Designing a nanobody against the toxin RelE

The site on the addiction module toxin RelE from Planctomycetia posed a mixed chemical problem. Its helices presented oily and aromatic side chains among polar ones, while an adjoining strand offered backbone hydrogen bonds. A binder had to cover the greasy patches without stranding polar groups away from water.

The target sequence: MELDEFQDEWKELGLDIENDLWALQLMIMSGPKDSPVIPGTGGLRKIRFAPGRWKKGKSGAARICYVYFEEHWMVLLVTVYGKNEKDNLTEDEKAGIKQYIHMIEKFLSERDFR

The starting nanobody: QVQLVESGGGLVQAGGSLRLSCAASESLSRLTDIGWFRQAPGPEREFVATIRLRSGTVYYRNSVKGRFTISRDNAKNTVYLQMNNMKPEDTAVYYCAALGQRPGDILAFITYWGQGTQVTVSS

Predicted structure:
């Protein structure tokens, strides 16, 4: 997902770039490997996120897919979507994500990200 | 590369106080957030407190609100956790942790962790 697409979907779900994204980052950093890898994706993990102000709405948590590149201590946010938009990735989507993750991993290995 | 070094851990009696320090090897300006997590015997690290460095906004785990205070000294590149009225449940290894992010790149962030310092609260 391109940066602009991520920002648009994030805002459409009612999430704020400054405060809510920060809360997501804290949630992920507390245990970046806590969520299991989705099989067939080469490292994609899914987490459910909702800011505290949503608990009354029960609109459902946003789903965020991310990769944790442990050798580089880096988290990459890949996509975000609402509860009712998507349940499972198709096999084609998983294969495309796997290829994408391998490309990023190669890039990080060839260049010092820091 | 940012390195974080904790100090100030130790043994304290219930009701007592302890102050943790976290010294960063570089200016805090390279970081977006810095704070504290802890891990008791058991599976998971838990959030304790953090500062958003741009705004100065602080956040606390509910169970430590009113007892713990996070602060910073930018001149020393150091963050502190003042822990008052300590309870046996506060016993844990405390980790300094930080987030790094390039300006404008909200999709990628780097996590930094210190080595941890043991805090033990006896009853």
């Amino acid at each position: 997902m391109e940066l602009d697409e991520f920002q648009d979907e994030w805002k459409e779900l009612g999430l704020d770039i400054e405060n809510d994204l920060w809360a997501l980052q804290l949630m992920i950093m507390s245990g970046p490997k806590d969520s299991p890898v989705i099989p067939g994706t080469g490292g994609l993990r899914k987490i459910r996120f909702a800011p505290g102000r949503w608990k009354k709405g029960k609109s459902g948590a946003a789903r965020i897919c991310y990769v944790y590149f442990e050798e580089h201590w880096m988290v990459l946010l890949v996509t975000v979507y609402g509860k009712n938009e998507k349940d499972n990735l198709t096999e084609d989507e998983k294969a495309g994500i796997k290829q994408y993750i391998h490309m990023i991993e190669k890039f990080l290995s060839e260049r010092d990200f820091r | 590369q940012v390195q974080l070094v904790e100090s100030g851990g130790g043994l304290v009696q219930a009701g007592g106080s302890l102050r943790l320090s976290c010294a960063a090897s570089e200016s805090l300006s390279r970081l977006t957030d810095i704070g504290w997590f802890r891990q008791a015997p058991g599976p998971e690290r838990e959030f304790v407190a953090t500062i958003r460095l741009r705004s100065g906004t602080v956040y606390y785990r509910n169970s430590v609100k009113g007892r713990f205070t996070i602060s910073r000294d930018n001149a020393k590149n150091t963050v502190y956790l003042q822990m008052n009225n300590m309870k046996p449940e506060d016993t844990a290894v405390y980790y300094c942790a930080a987030l790094g992010q390039r300006p404008g790149d909200i999709l990628a962030f780097i996590t930094y962790w210190g080595q941890g310092t043991q805090v033990t609260v006896s009853s």

Numbering runs sequentially along each chain, with no antibody scheme. All structures and binding effects were computed rather than measured, and could be mistaken. Each round edited the nanobody and compared the variant with the parent sequence, the best design so far.

Round 1 combined A98I, L99K and L107F in CDR3. Ala98 grazed target Met29, Leu99 touched target Gln25 and Met29, and Leu107 met target Leu3 and Phe6 while bonding to Leu77 through its backbone. The variant was predicted to bind far less tightly. No reliable complex emerged; buried charge or added bulk may have been responsible.

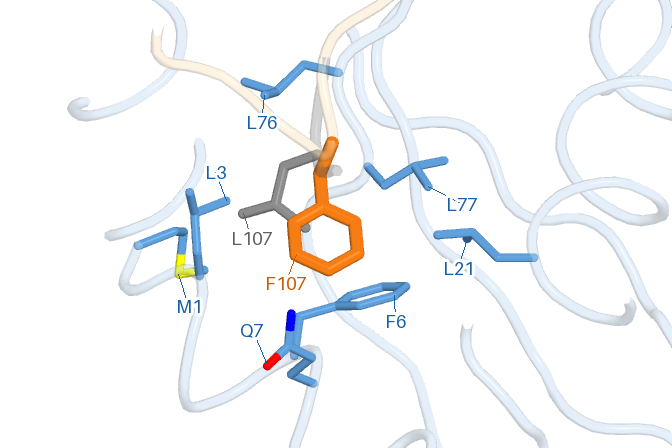
L107F near target Leu3, Phe6 and Leu77, with the old side chain gray, the new one orange and target residues blue. Throughout, dashed lines are the polar contacts of just the one model drawn; the text counts only contacts that most of the models share.

Round 2 made T50S, R102Q and F109L. Thr50 in CDR2 touched target Trp22, and Arg102 brushed target Phe113. Phe109 lay against target Gln25, Ile28 and Val75, sharing a backbone hydrogen bond with the last. The prediction was a large regression, with no dependable pose. Losing the well-surrounded ring was one plausible cause.

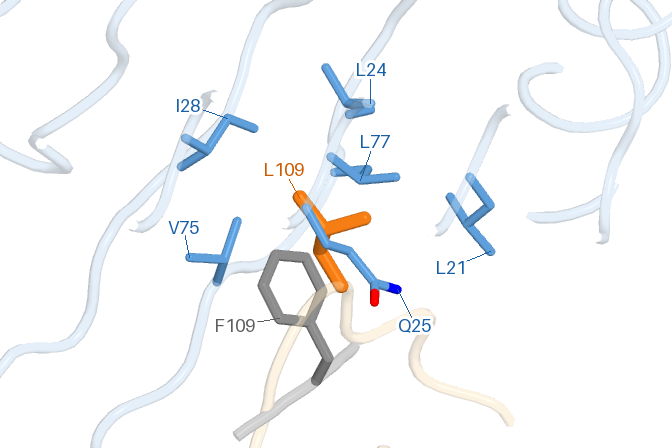
F109L among target Gln25, Ile28, Val75 and Leu77.

Round 3 tried I106P, A108L and I110R. Ile106 contacted target Leu3, Gln7, Ile17 and Leu21; Ala108 skimmed target Met74, Val75 and Leu76; Ile110 touched target Trp73 and Met74. Modelled complex formation was about unchanged, and the parent sequence stayed. Leu108 engaged target Met74 and Leu76, and Arg110 added target Phe113 and a salt bridge to Asp112, but Pro106 kept only target Leu3 and Leu21. Gains and losses may have cancelled.

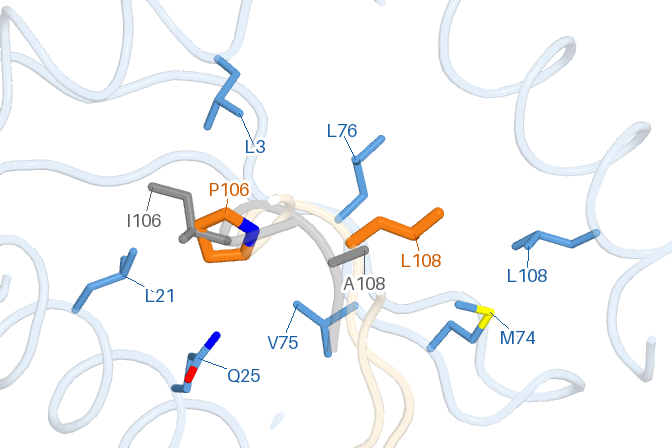
I106P and A108L near target Leu3, Leu21, Met74 and Leu76.

Round 4 introduced T50W, L99H and A108F, where the old residues met target Trp22, the Gln25–Met29 pair and, faintly, the strand. Weaker binding was expected. Trp50 additionally reached target Leu26 and Met29, His99 kept its neighbours, and Phe108 met target Met74, Leu76 and Ile104. However, binder Asp33 lost its hydrogen bond to target Trp22, perhaps displaced by the bulk.

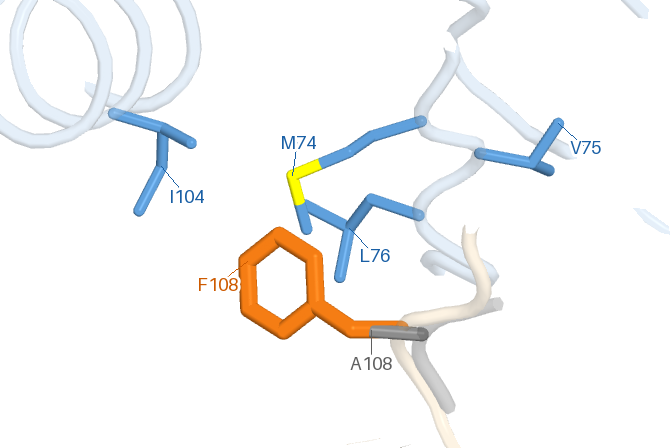
A108F beside target Met74, Leu76 and Ile104.

Round 5 brought R102K, F109E and I110F, changing the light contact with target Phe113, the ring beside target Ile28 and Val75, and the cover over target Trp73 and Met74. This was a steep predicted step backward, without a trustworthy pose. A carboxylate at 109 would probably be costly to bury.

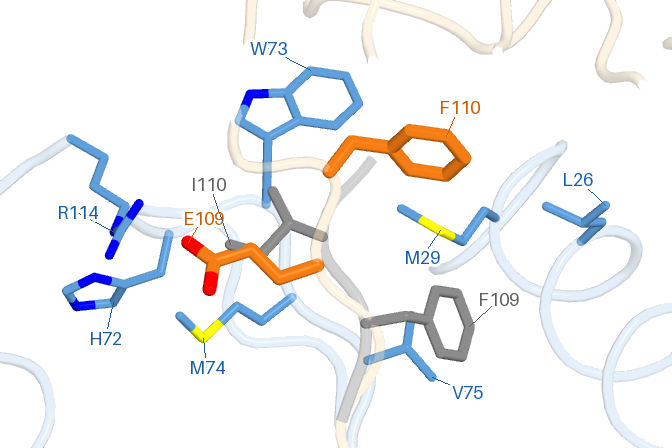
F109E and I110F near target Trp73, Met74 and Val75.

Round 6 joined R52G, A108F and T111S. Arg52 rested against target Trp22 and hydrogen-bonded to the Glu18 backbone, while Ala108 skimmed the strand. Thr111 touched target Met29 and paired with the Trp73 backbone. The computed result was a heavy loss, with no settled complex. Trimming two contacting side chains may have removed too much support.

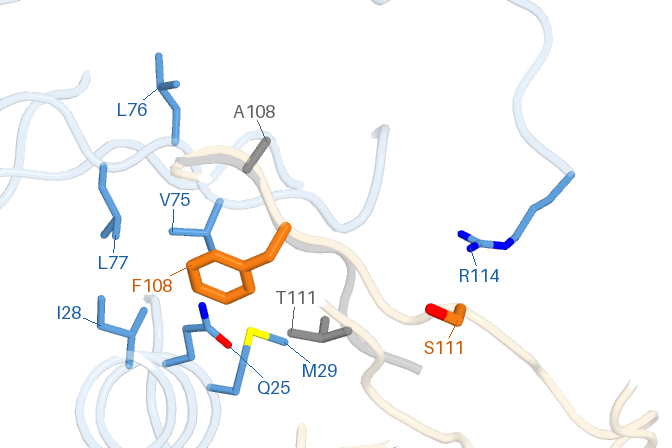
A108F and T111S near target Met29, Val75 and Leu76.

Round 7 made L107I alone, at the leucine touching target Leu3 and Phe6. The variant was predicted to bind about as well as the parent sequence and was not kept. Ile107 retained its backbone bond and added packing with target Leu76 and Leu77, but binder Arg52 lost its bond to target Glu18. Either aliphatic shape apparently fitted.

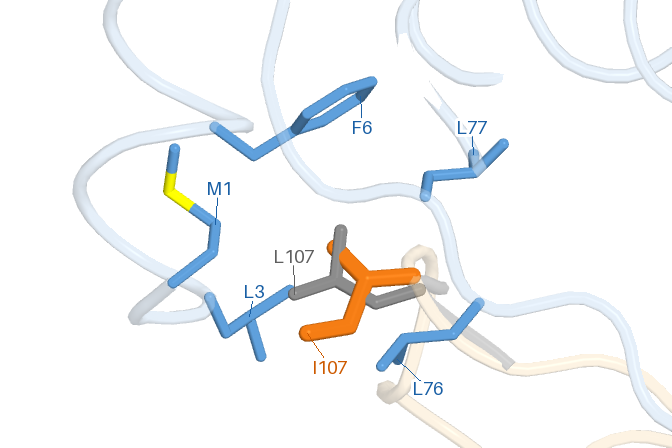
L107I among target Leu3, Phe6, Leu76 and Leu77.

Round 8 combined I106N, F109I and T111S, whose original residues met target Leu3 and Leu21, Ile28 and Val75, and Met29, respectively, among others. Modelling indicated a severe regression and could not place the binder reliably. Each edit removed nonpolar surface, which likely mattered.

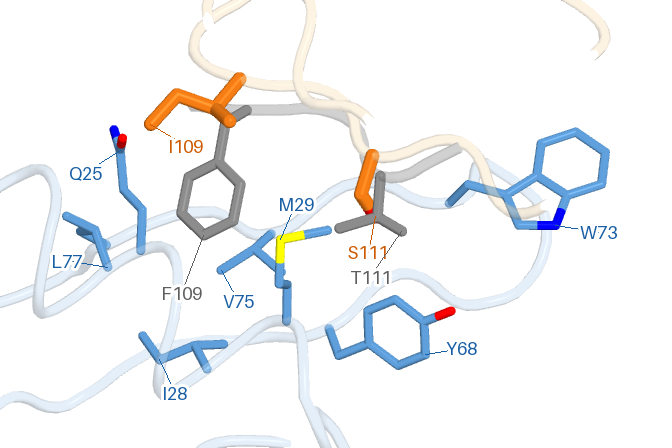
F109I and T111S laid onto the parent pose, near target Ile28, Met29 and Val75.

Round 9 tested F109I by itself, replacing the ring against target Gln25, Ile28 and Val75. Predicted complex formation fell sharply, again with no credible pose. This edit alone was therefore enough. Isoleucine is hydrophobic too, so the site probably needed phenylalanine's size and flat shape.

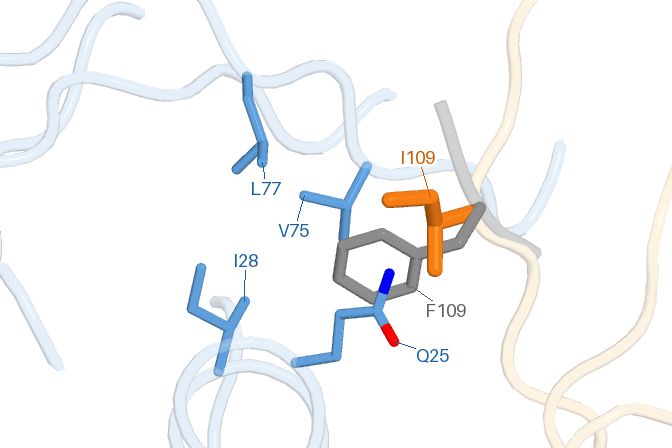
F109I laid onto the parent pose, among target Gln25, Ile28, Val75 and Leu77.

Round 10 made Y59D, A97D and L99F. Tyr59 leaned on target Trp22, Ala97 grazed target Met29, and Leu99 touched target Gln25 and Met29. The variant was expected to bind much more weakly, and its placement was uncertain. Acids beside these greasy residues may have been unfavorable.

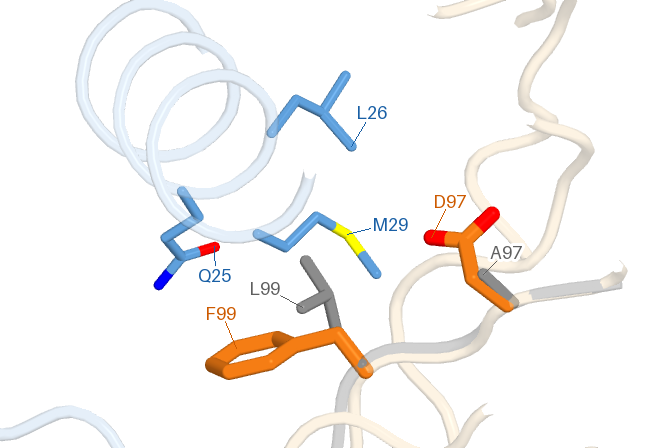
L99F and A97D laid onto the parent pose, near target Gln25, Leu26 and Met29.

Round 11 tried R52D, A97P and G104P. Arg52 engaged target Glu18 and Trp22, while Ala97 and Gly104 only brushed target Met29 and Leu3, respectively. A major setback was predicted, with no convincing complex. Asp52 could have repelled target Glu18, and the prolines could have distorted the binder's backbone.

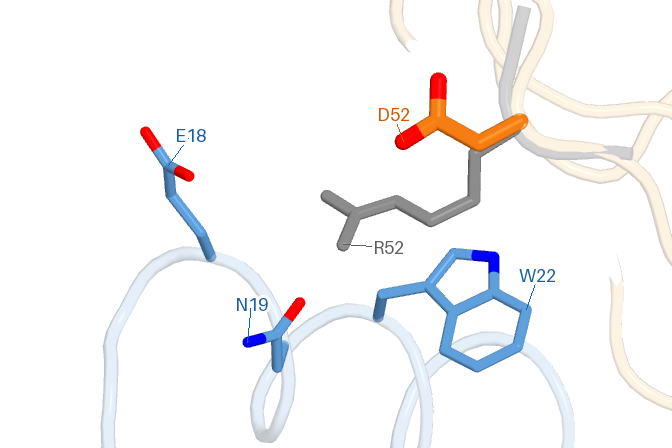
R52D laid onto the parent pose, beside target Glu18, Asn19 and Trp22.

Round 12 made T111I, at the threonine touching target Met29 and paired with the Trp73 backbone. Modelled complex formation showed a gain, and this became the parent sequence. Ile111 kept both interactions and reached target Val75. Binder Tyr112 now met target Trp73, although binder Trp113 left target Met29. Replacing a hydroxyl with hydrocarbon likely suited this oily spot while preserving the β-branching that strands favor.

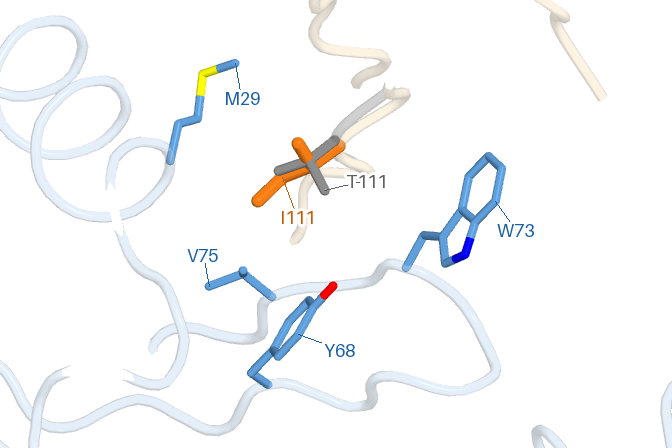
T111I among target Met29, Tyr68, Trp73 and Val75.

Round 13 made Y112G, at the tyrosine lying against target Trp73. Binding was predicted to be far weaker, and no stable placement was found. Glycine removed the aromatic contact and may also have loosened the binder's strand.

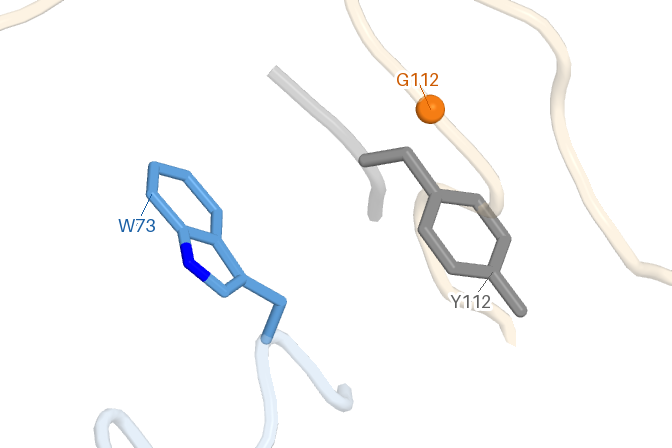
Y112G beside target Trp73.

Round 14 combined Y59V, I110P and Y112N. The tyrosines touched target Trp22 and Trp73, respectively, and Ile110 covered target Trp73 and Met74. The calculation gave a large regression and no reliable pose. Both tryptophans lost an aromatic partner, and proline may have disturbed strand pairing.

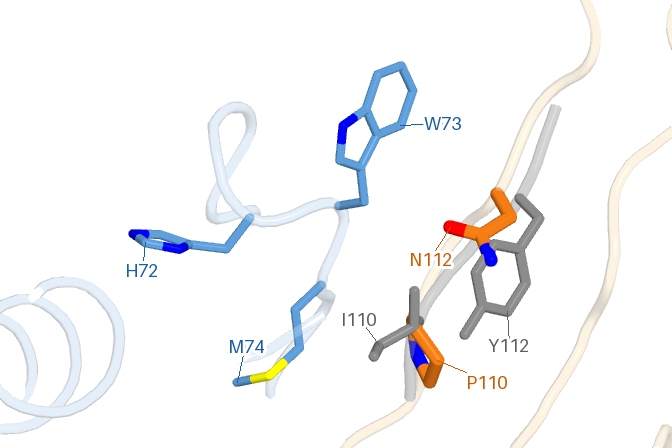
I110P and Y112N near target His72, Trp73 and Met74.

Round 15 introduced T57S, G100R and L107I. Thr57 and Gly100 had no lasting target contacts, while Leu107 touched target Leu3 and Phe6. The predicted effect was a gain, and all three were carried forward. Ser57 and binder Asp33 nestled against target Trp22, Ile107 added target Leu76 and Leu77, and binder Gln101 hydrogen-bonded to target Gln25. Arg100 still lacked a steady partner. Since L107I alone had been neutral, the other edits or the combination probably mattered.

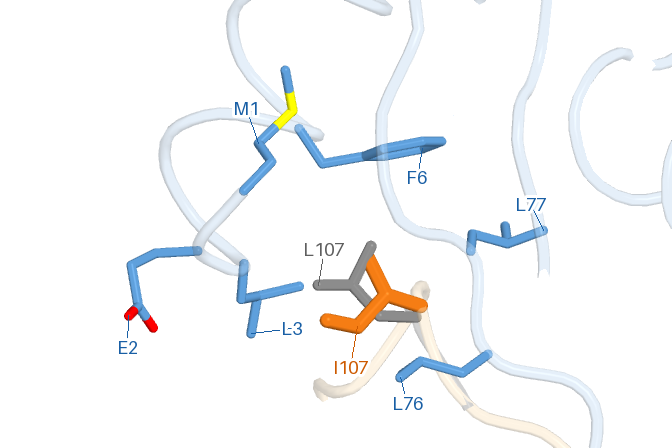
L107I near target Leu3, Phe6, Leu76 and Leu77.

Round 16 made D105G, A108L and I110R. Asp105 brushed target Leu3, Ala108 skimmed target Val75 and Leu76, and Ile110 touched target Trp73 and Met74. The variant was expected to bind more tightly and became the parent sequence. The Gly105 backbone hydrogen-bonded to target Gln7, Leu108 covered target Met74 and Leu76, and Arg110 kept the old contacts, though binder Ile106 lost some of its own. The latter two edits had been neutral alongside I106P, so glycine or the retained Ile106 may have made the difference.

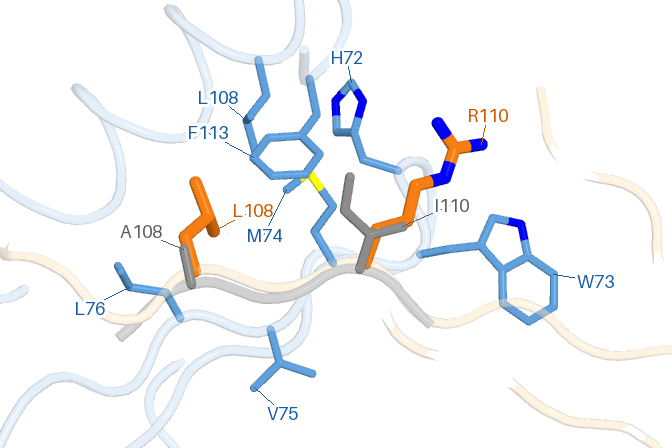
I110R and A108L near target Trp73, Met74, Leu76 and Phe113.

Round 17 tried R102F, I107A and R110P. Arg102 touched target Phe113, Ile107 met target Phe6, Gln7 and Leu77, and Arg110 covered target Trp73 and Met74. A regression was predicted, so the parent sequence stayed. Phe102 added target Met74, but Ala107 kept its backbone bond while packing only against target Leu3, and Pro110 lost target Trp73. Reduced packing probably outweighed the addition.

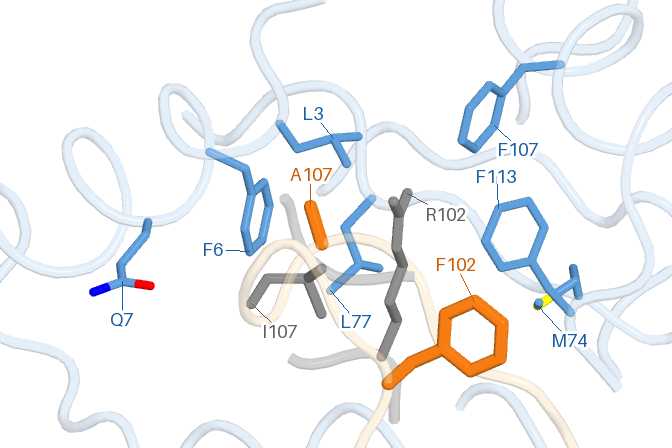
I107A and R102F near target Leu3, Phe6, Met74, Leu77 and Phe113.

The best design came from round 16 and carried T57S, G100R, D105G, L107I, A108L, I110R and T111I. It was predicted to bind far better than the start, with a confidently modelled interface.

Its sequence: QVQLVESGGGLVQAGGSLRLSCAASESLSRLTDIGWFRQAPGPEREFVATIRLRSGSVYYRNSVKGRFTISRDNAKNTVYLQMNNMKPEDTAVYYCAALRQRPGGIILFRIYWGQGTQVTVSS

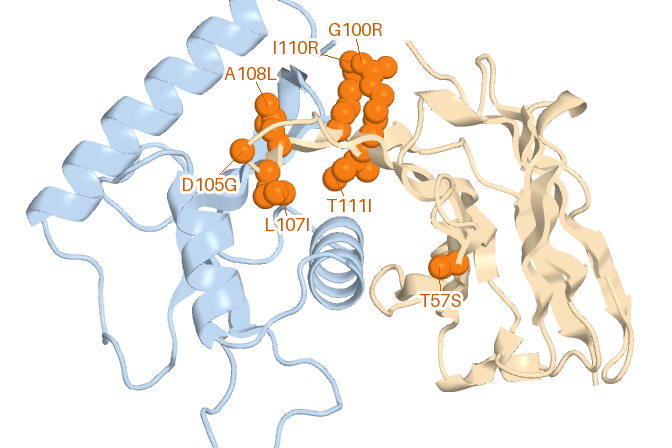
The final complex, with the target pale blue, the binder pale orange and changed side chains as orange spheres.

The predictions favored a CDR3 whose backbone paired with target Leu77, Val75 and Trp73 through binder positions 107, 109 and 111. They preferred leucine or isoleucine at 107, phenylalanine at 109 and isoleucine at 111, backed by tyrosine at 112. Gly105, Leu108 and Arg110 helped as a group. On the helix, binder Asp33, Thr50, Arg52, Ser57 and Tyr59 surrounded target Trp22, while binder Phe37 and Leu99 covered target Met29. The clearest changes to avoid were losing the ring at 109 and placing glycine at 112. Less certainly, because they came in combinations, the predictions disfavored acids beside oily patches, proline at 110, and new aromatic bulk at 50, 99, 107 or 108.